Client: The only cysteine in my target sits in a helix at the site I want a nanobody to cover. The target is NosL, a nitrous oxide reductase accessory protein from Bacteroidota, or possibly one domain of it.

Target: MDTQHAAEAVTDKGKAYVFDAIECMIQFKAGHADKDFALLLINDYAEAGTLKDATQATYLISSQVPSPMGAFLSGFSNPQDAEKMRAAKGGDLYSWAEIEKKISTTK

Starting nanobody: QVQLQESGGGLVQPGGSLRLSCSASGSIDSNYAMGWYRQALGKQRELVANIFNVDFPTYIDSVKGRFTISRDNAKNMVYLQMNSLKPEDTAVYFCNAKDSYAAIGEERYNYWGQGTQVTVSS

In silico complex, binder last:
Amino acid sequence: MDTQHAAEAVTDKGKAYVFDAIECMIQFKAGHADKDFALLLINDYAEAGTLKDATQATYLISSQVPSPMGAFLSGFSNPQDAEKMRAAKGGDLYSWAEIEKKISTTK
Amino acid sequence: QVQLQESGGGLVQPGGSLRLSCSASGSIDSNYAMGWYRQALGKQRELVANIFNVDFPTYIDSVKGRFTISRDNAKNMVYLQMNSLKPEDTAVYFCNAKDSYAAIGEERYNYWGQGTQVTVSS
Repeated sequence: MDTQHAAEAVTDKGKAYVFDAIECMIQFKAGHADKDFALLLINDYAEAGTLKDATQATYLISSQVPSPMGAFLSGFSNPQDAEKMRAAKGGDLYSWAEIEKKISTTK
Repeated sequence: QVQLQESGGGLVQPGGSLRLSCSASGSIDSNYAMGWYRQALGKQRELVANIFNVDFPTYIDSVKGRFTISRDNAKNMVYLQMNSLKPEDTAVYFCNAKDSYAAIGEERYNYWGQGTQVTVSS
């Protein structure tokens, strides 16, 4: 559907789960601690249709870059692309560790 | 299955405040992103504010600094505090719960309340 925000998680047993938003993949992972994931992949916003390692990407939250679930979250494999978008559209940048913590449910 | 019920709408003068409440059935702390949307007459429904957890609210630019979304998961409540209201904020406000952790191809729930009218008028 929205390829710029699509994400995919692949278990160590090879089962793939596809998401229309990065935040959904993060919540899915947090809610399935019983699963081990071999790959966590996001579409690079600047290069839609190309899946990149989510754990190595830079993330932008910007109200000027809408996303399907309303988190305004986009991922970039190249940090310079993320900074260019932030400069053009405003918002804040996050690492994978920071965005995962920000989105994951803390009880 | 989640059922949502909004309250707290009404008529208010420009510059006034209202607090909208949304009561959700069942637990919302582990499964749902909660949000407020609004629909003005003749317009499409638009996002106003969204909240994934108590530390992650997001807002559209036109309400940032004036509106505050919050959730109390122990009470299954979501709130929208609306300050410095403007005539442009006049709309029906809808509470929304989206299943935030289902994959594509799994059953994914997106629930809406019936809406509460907010009118900002002289």

Consultant: Every structure and outcome here is a prediction, with no experiment behind it. Numbering runs sequentially along each chain, without an antibody scheme, and all edits are in the binder.

At the start, CDR2 lies against the target's Met69 to Phe72 loop. CDR3 meets the target's Tyr17 to Asp20 stretch and the helix carrying Cys24, Gln27 and Phe28. The best design so far serves as the reference.

Client: Would swapping the starting design for F52Y+R108N improve our hit?

Consultant: No, it is a predicted setback. Binder Phe52 rests against target Glu23, Met69 and Ala71, while binder Arg108 forms a salt bridge with target Asp20. The variant adds a hydroxyl to the ring, removes the positive charge and cannot be placed reliably. Either edit could be responsible, and neither is kept.

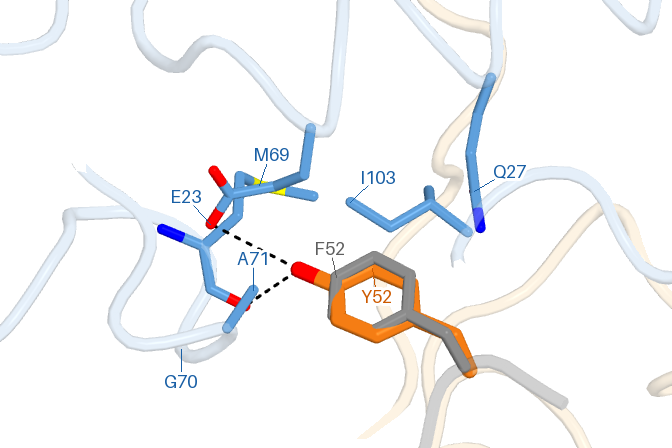
F52Y beside target Glu23, Met69 and Ala71, with the old side chain gray, the new one orange and target residues blue. Only one of the repeated predictions is pictured each time, with dashes for its possible hydrogen bonds; the text counts only contacts that most of the models share.

Client: Is T58V+Y101S a tighter or looser binder than the reference?

Consultant: Tighter, by prediction, so it becomes the reference. In CDR2, Val58 gives up threonine's hydrogen bond to the target's Gly70 backbone and its contact with Ala71, but stays against target Phe72, a suitable partner for a nonpolar side chain. Binder Asn50 now bonds to that backbone instead. In CDR3, Ser101 keeps target Gln27 but loses the tyrosine's reach to Phe28 and His32. The gain cannot be assigned to one edit.

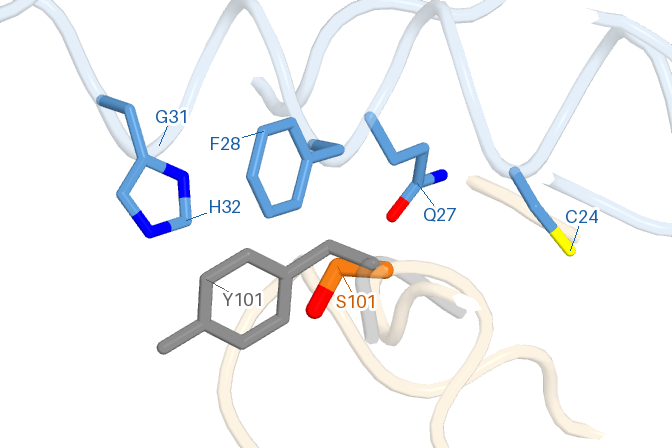
Y101S beside target Gln27, Phe28 and His32.

Client: How does V58F+E106L alter recognition of the target?

Consultant: Predicted recognition worsens sharply. Binder Val58 sits against target Phe72, whereas Glu106 in CDR3 only grazes target Tyr17 and Phe28. No trustworthy arrangement emerges for the variant. A ring at position 58 may crowd the target loop, though losing the glutamate could also matter.

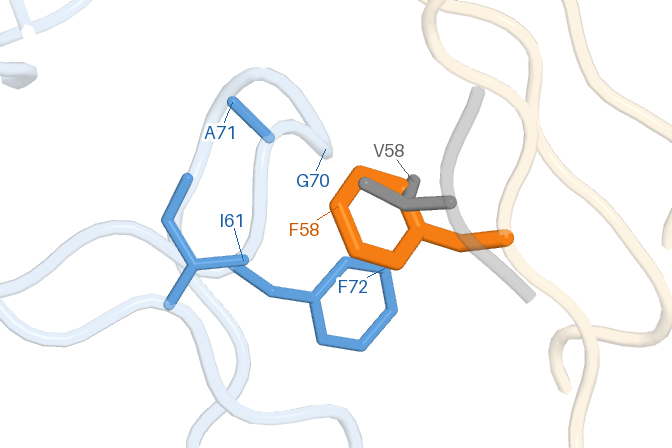
V58F near target Ile61, Ala71 and Phe72.

Client: How does N53E+V58A stack up against the reference?

Consultant: Far behind on computed binding. Asn53 in CDR2 hydrogen-bonds to the backbone of target Lys102, and glutamate is longer, charged and lacks a side-chain donor. Alanine at binder position 58 offers target Phe72 less surface. Both explanations are inferences, since the variant's placement is uncertain.

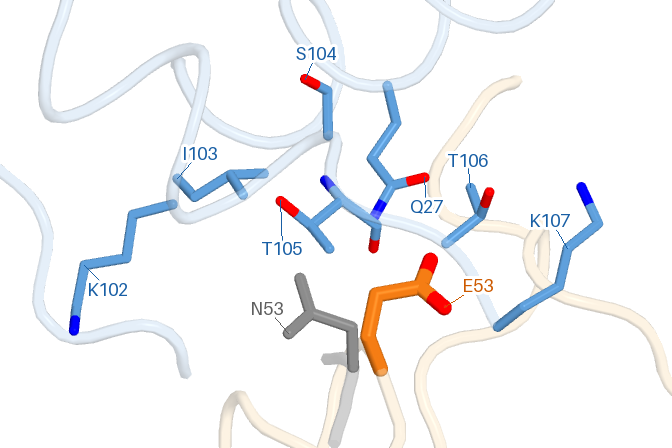
N53E beside the target stretch from Lys102 to Lys107.

Client: Would F56E alone be an improvement?

Consultant: No, a large predicted setback. Phe56 in CDR2 nestles among target Ile61, Ala71, Lys102 and Ile103, and with glutamate there is no convincing complex. This single edit shows that the position matters. A carboxylate probably suits the largely nonpolar patch poorly, despite the nearby lysine.

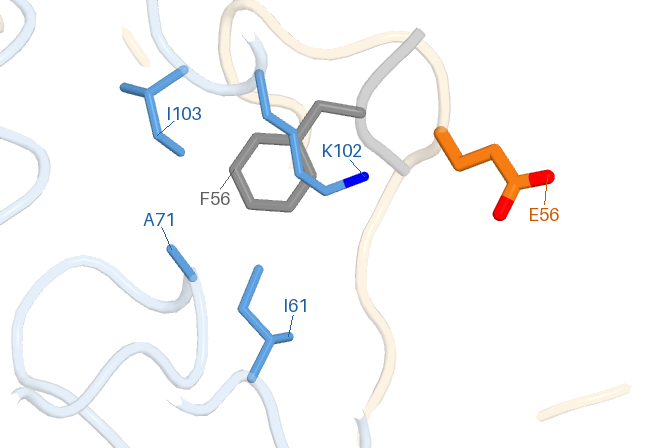
F56E among target Ile61, Ala71, Lys102 and Ile103.

Client: Does N53Y+R108N bind more tightly or more loosely?

Consultant: Much more loosely, the prediction says. It replaces both the amide that bonds to the target's Lys102 backbone and the arginine that pairs with target Asp20. The new contacts are unresolved, but losing either polar anchor could explain the result.

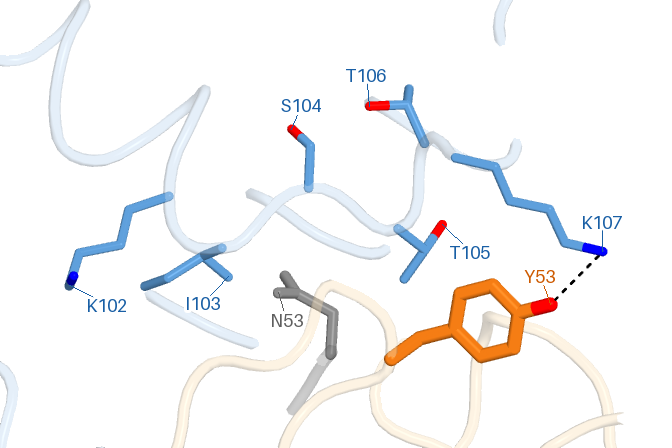
N53Y near target Lys102, Ile103 and Thr105.

Client: What does F52T+R108H do to recognition?

Consultant: Modelled recognition becomes much worse. In the reference, binder Phe52 covers target Gly70 and Ala71. Threonine offers less surface, and histidine, shorter than arginine and mostly neutral, is an unlikely substitute opposite target Asp20. Without a dependable complex, that remains chemical reasoning.

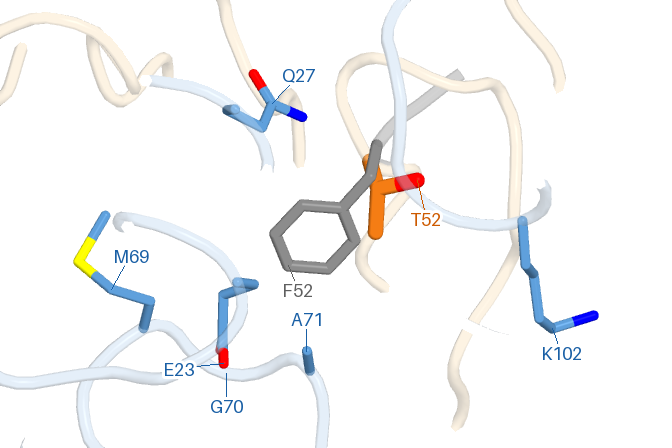
F52T laid onto the earlier design's pose, near target Gly70 and Ala71.

Client: Where does S100M+I104K stand against the reference?

Consultant: Behind it in predicted binding. In CDR3, Ser100 hydrogen-bonds to target Gln27. Binder Ile104 contacts target Met1, Val18, Phe19 and Asp20, and pairs backbone to backbone with Val18. The variant has no clear docking position. Lysine may sit badly along that strand, but methionine's share is unknown.

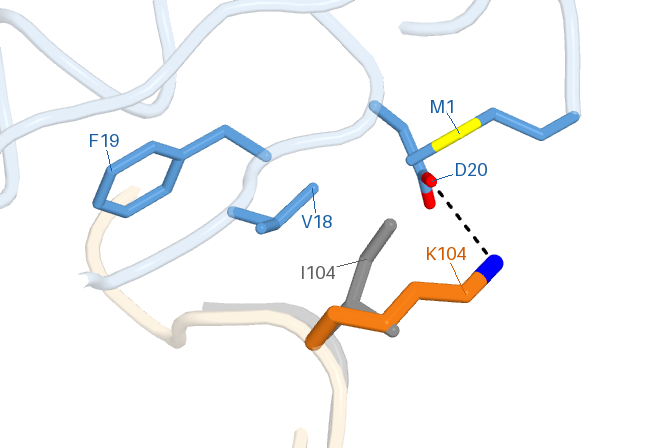
I104K beside target Met1, Val18, Phe19 and Asp20.

Client: Would moving to A102D+A103V improve our hit?

Consultant: No, the expected setback is large. In CDR3, Ala102 only brushes target Phe19 and Cys24, while Ala103 lies against target Tyr17 and Phe19. The variant's geometry is uncertain. Perhaps this aromatic surface tolerates neither a nearby charge nor extra bulk, although one problem could suffice.

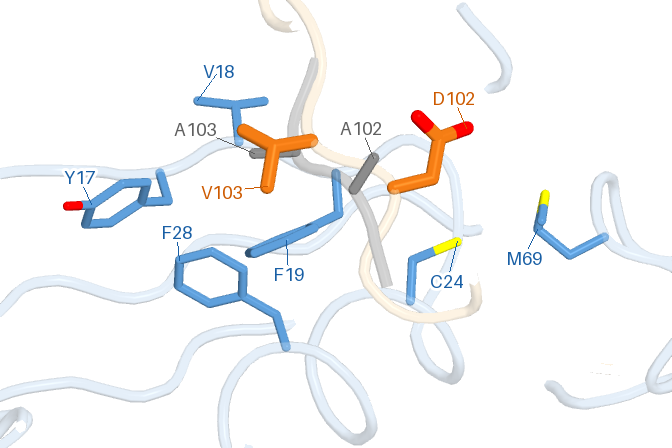
A102D+A103V near target Tyr17, Phe19, Cys24 and Phe28.

Client: Is S30H+Y59Q tighter or looser?

Consultant: It is predicted to be tighter, and both edits enter the reference. In CDR1, Ser30 hardly reaches target Thr105 and Thr106, whereas the larger His30 rests on Thr106. Position 59 in CDR2 stays marginal to target Ser63 and Phe72. Elsewhere, target Lys107 gains packing and a backbone hydrogen bond from binder Val54, plus a salt bridge from binder Asp55. Engaging the target's tail may explain the benefit, though neither edit is isolated.

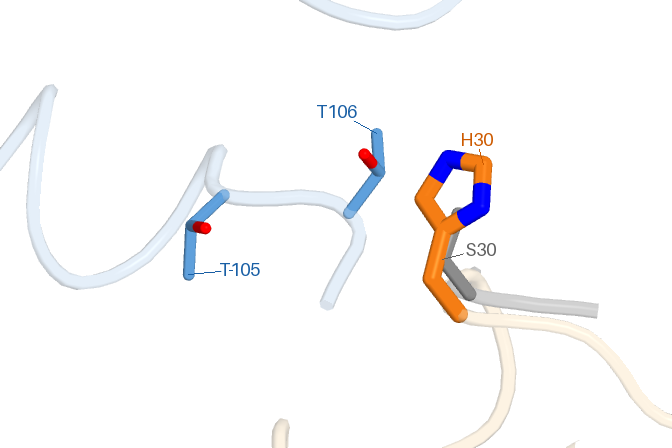
S30H beside target Thr105 and Thr106.

Client: How does recognition respond to N53I+S101M?

Consultant: It deteriorates greatly in the prediction. Binder Asn53 bonds to the target's Lys102 backbone and touches Thr105, and isoleucine's side chain cannot make that bond. Methionine adds bulk where binder Ser101 meets target Gln27. No reliable complex shows what replaces these contacts.

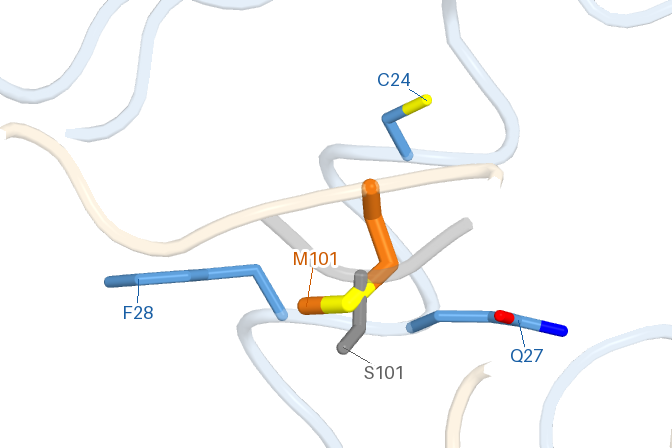
S101M laid onto the earlier design's pose, near target Cys24, Gln27 and Phe28.

Client: How does F56Y+A103L compare on binding?

Consultant: It is computed to fall far behind. Binder Tyr56 keeps phenylalanine's partners and adds a hydrogen bond to the target's Ala71 backbone. Binder Leu103 reaches target Phe28 as well as Tyr17 and Phe19. Among other shifts, however, binder Asn50 and Val54 lose their bonds to the backbones of target Met69 and Lys107, respectively. The larger side chains may displace the binder, so local gains can mislead.

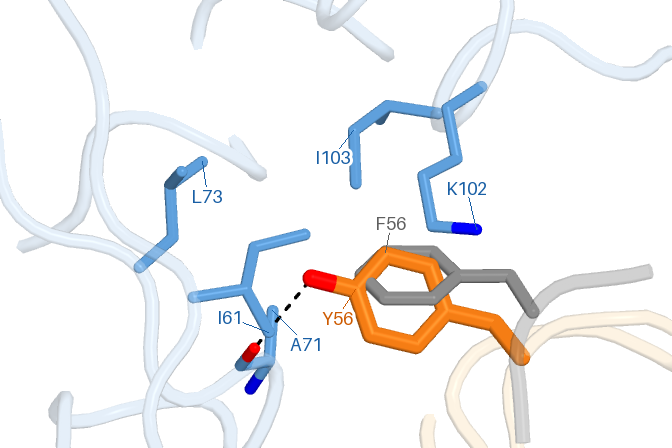
F56Y among target Ile61, Ala71, Lys102 and Ile103.

Client: Would H30S+F52I improve on the reference?

Consultant: No, it is a major predicted setback. Binder Ser30 loses histidine's contact with target Thr106. Binder Ile52 keeps target Ala71 but trades Gly70 for Glu23 and Gln27. The backbone bond and salt bridge to target Lys107 disappear, as does the bond from binder Ser100 to target Gln27. A flat ring may suit the glycine better, and releasing the tail may also cost something.

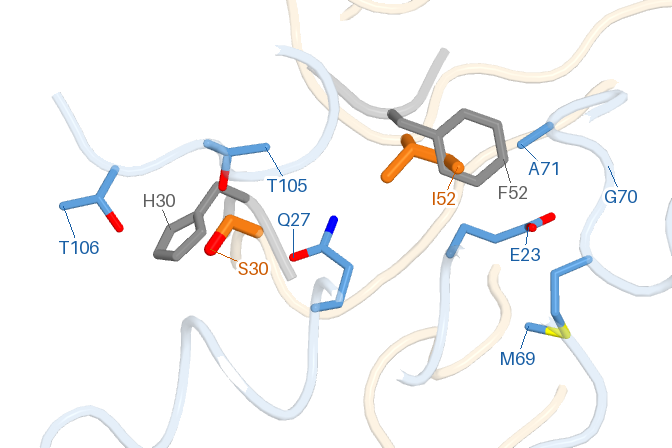
H30S+F52I with target Gln27, Gly70, Ala71 and Thr106.

Client: Does F52S+V58I tighten or loosen binding?

Consultant: It loosens predicted binding considerably. Binder Phe52 and Val58 together cover target Gly70, Ala71 and Phe72. Serine removes the ring and isoleucine adds bulk, so either might spoil the fit to this loop. The variant yields no credible arrangement to check.

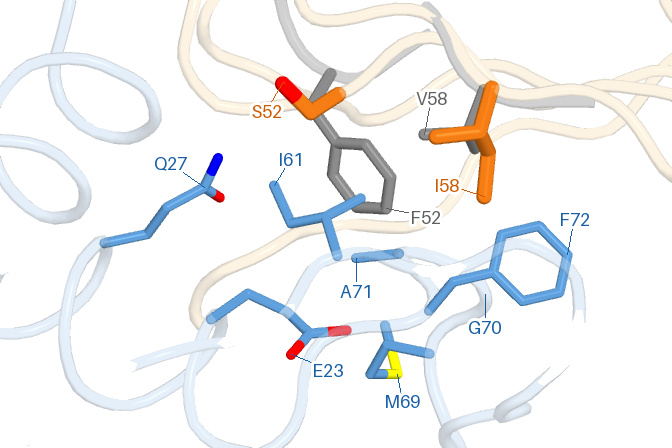
F52S+V58I laid onto the earlier design's pose, near target Gly70, Ala71 and Phe72.

Client: How does D99Q affect recognition?

Consultant: Predicted recognition worsens. Position 99 in CDR3 only skims target Met69, whether it holds aspartate or glutamine. The contacts do not explain this result.

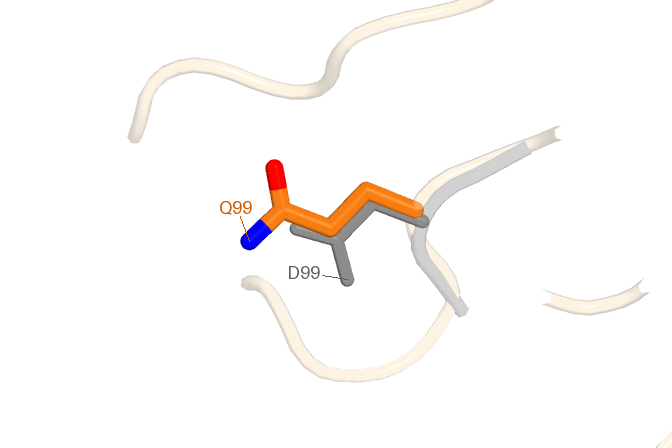
D99Q, with no target residue close enough to be drawn.

Client: How does S100I stack up against the reference?

Consultant: Far ahead on predicted binding, and it is carried forward. Binder Ser100's hydrogen bond to target Gln27 gives way to packing by isoleucine. That glutamine now bonds to binder Asn31 and the backbone of His30, while binder Asn50 loses its bond to the target's Met69 backbone. This edit alone earns the credit. Isoleucine plausibly supports the glutamine while leaving its amide free for CDR1.

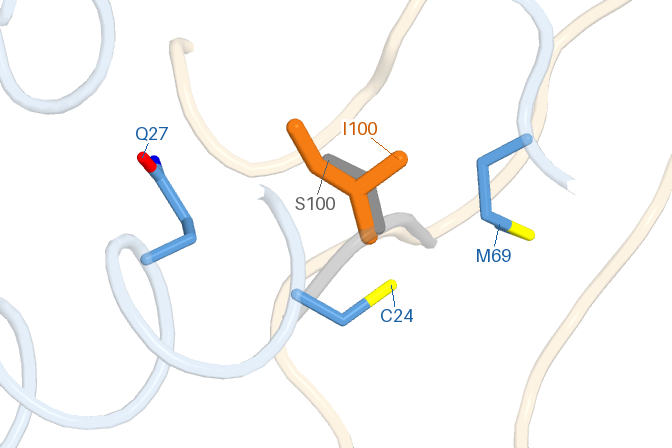
S100I beside target Cys24, Gln27 and Met69.

Client: Which design is best overall?

Consultant: The one carrying S30H+T58V+Y59Q+S100I+Y101S. It is predicted to bind far better than the start, with a confidently modelled interface.

Its sequence: QVQLQESGGGLVQPGGSLRLSCSASGSIDHNYAMGWYRQALGKQRELVANIFNVDFPVQIDSVKGRFTISRDNAKNMVYLQMNSLKPEDTAVYFCNAKDISAAIGEERYNYWGQGTQVTVSS

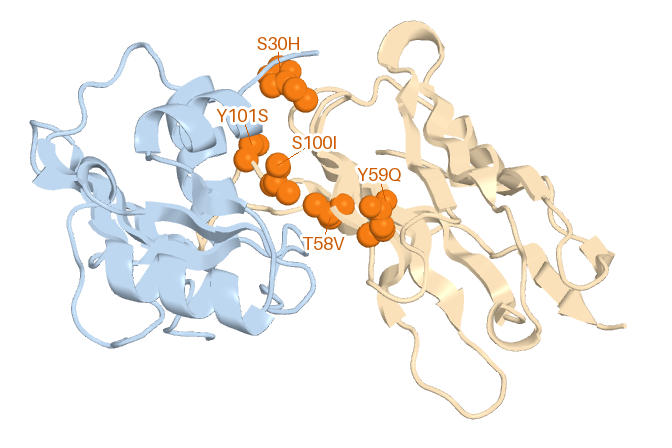
The whole final complex, with the target pale blue, the binder pale orange and side chains that differ from the start as orange spheres.

Client: What does this target want from a binder?

Consultant: In CDR2, the predictions favor nonpolar side chains of particular shapes: Phe52 over target Gly70 and Ala71, Phe56 by target Ile61 and Ile103, and compact Val58 against target Phe72. In CDR3, they favor hydrophobic Ile100 and small Ser101 at target Gln27, little Ala103 against target Tyr17 and Phe19, and Ile104 along target Val18.

Polar contacts surround this packing. Binder Asn50 and Asn53 bond to the target backbone, binder Asp61 to target Ser63 and Gln64, and binder Arg108 pairs with target Asp20. Binder His30 and Asn31 hold target Gln27, and binder Val54 pairs with the backbone of target Lys107.

The firmest lessons come from single edits in the binder: choose isoleucine over serine at 100, keep glutamate out of 56, and retain Asp99 despite its faint contact. More tentatively, because the edits come in pairs, the predictions discourage replacing Phe52, Asn53, Val58 or Arg108, enlarging Ala103, or putting a charge at 104.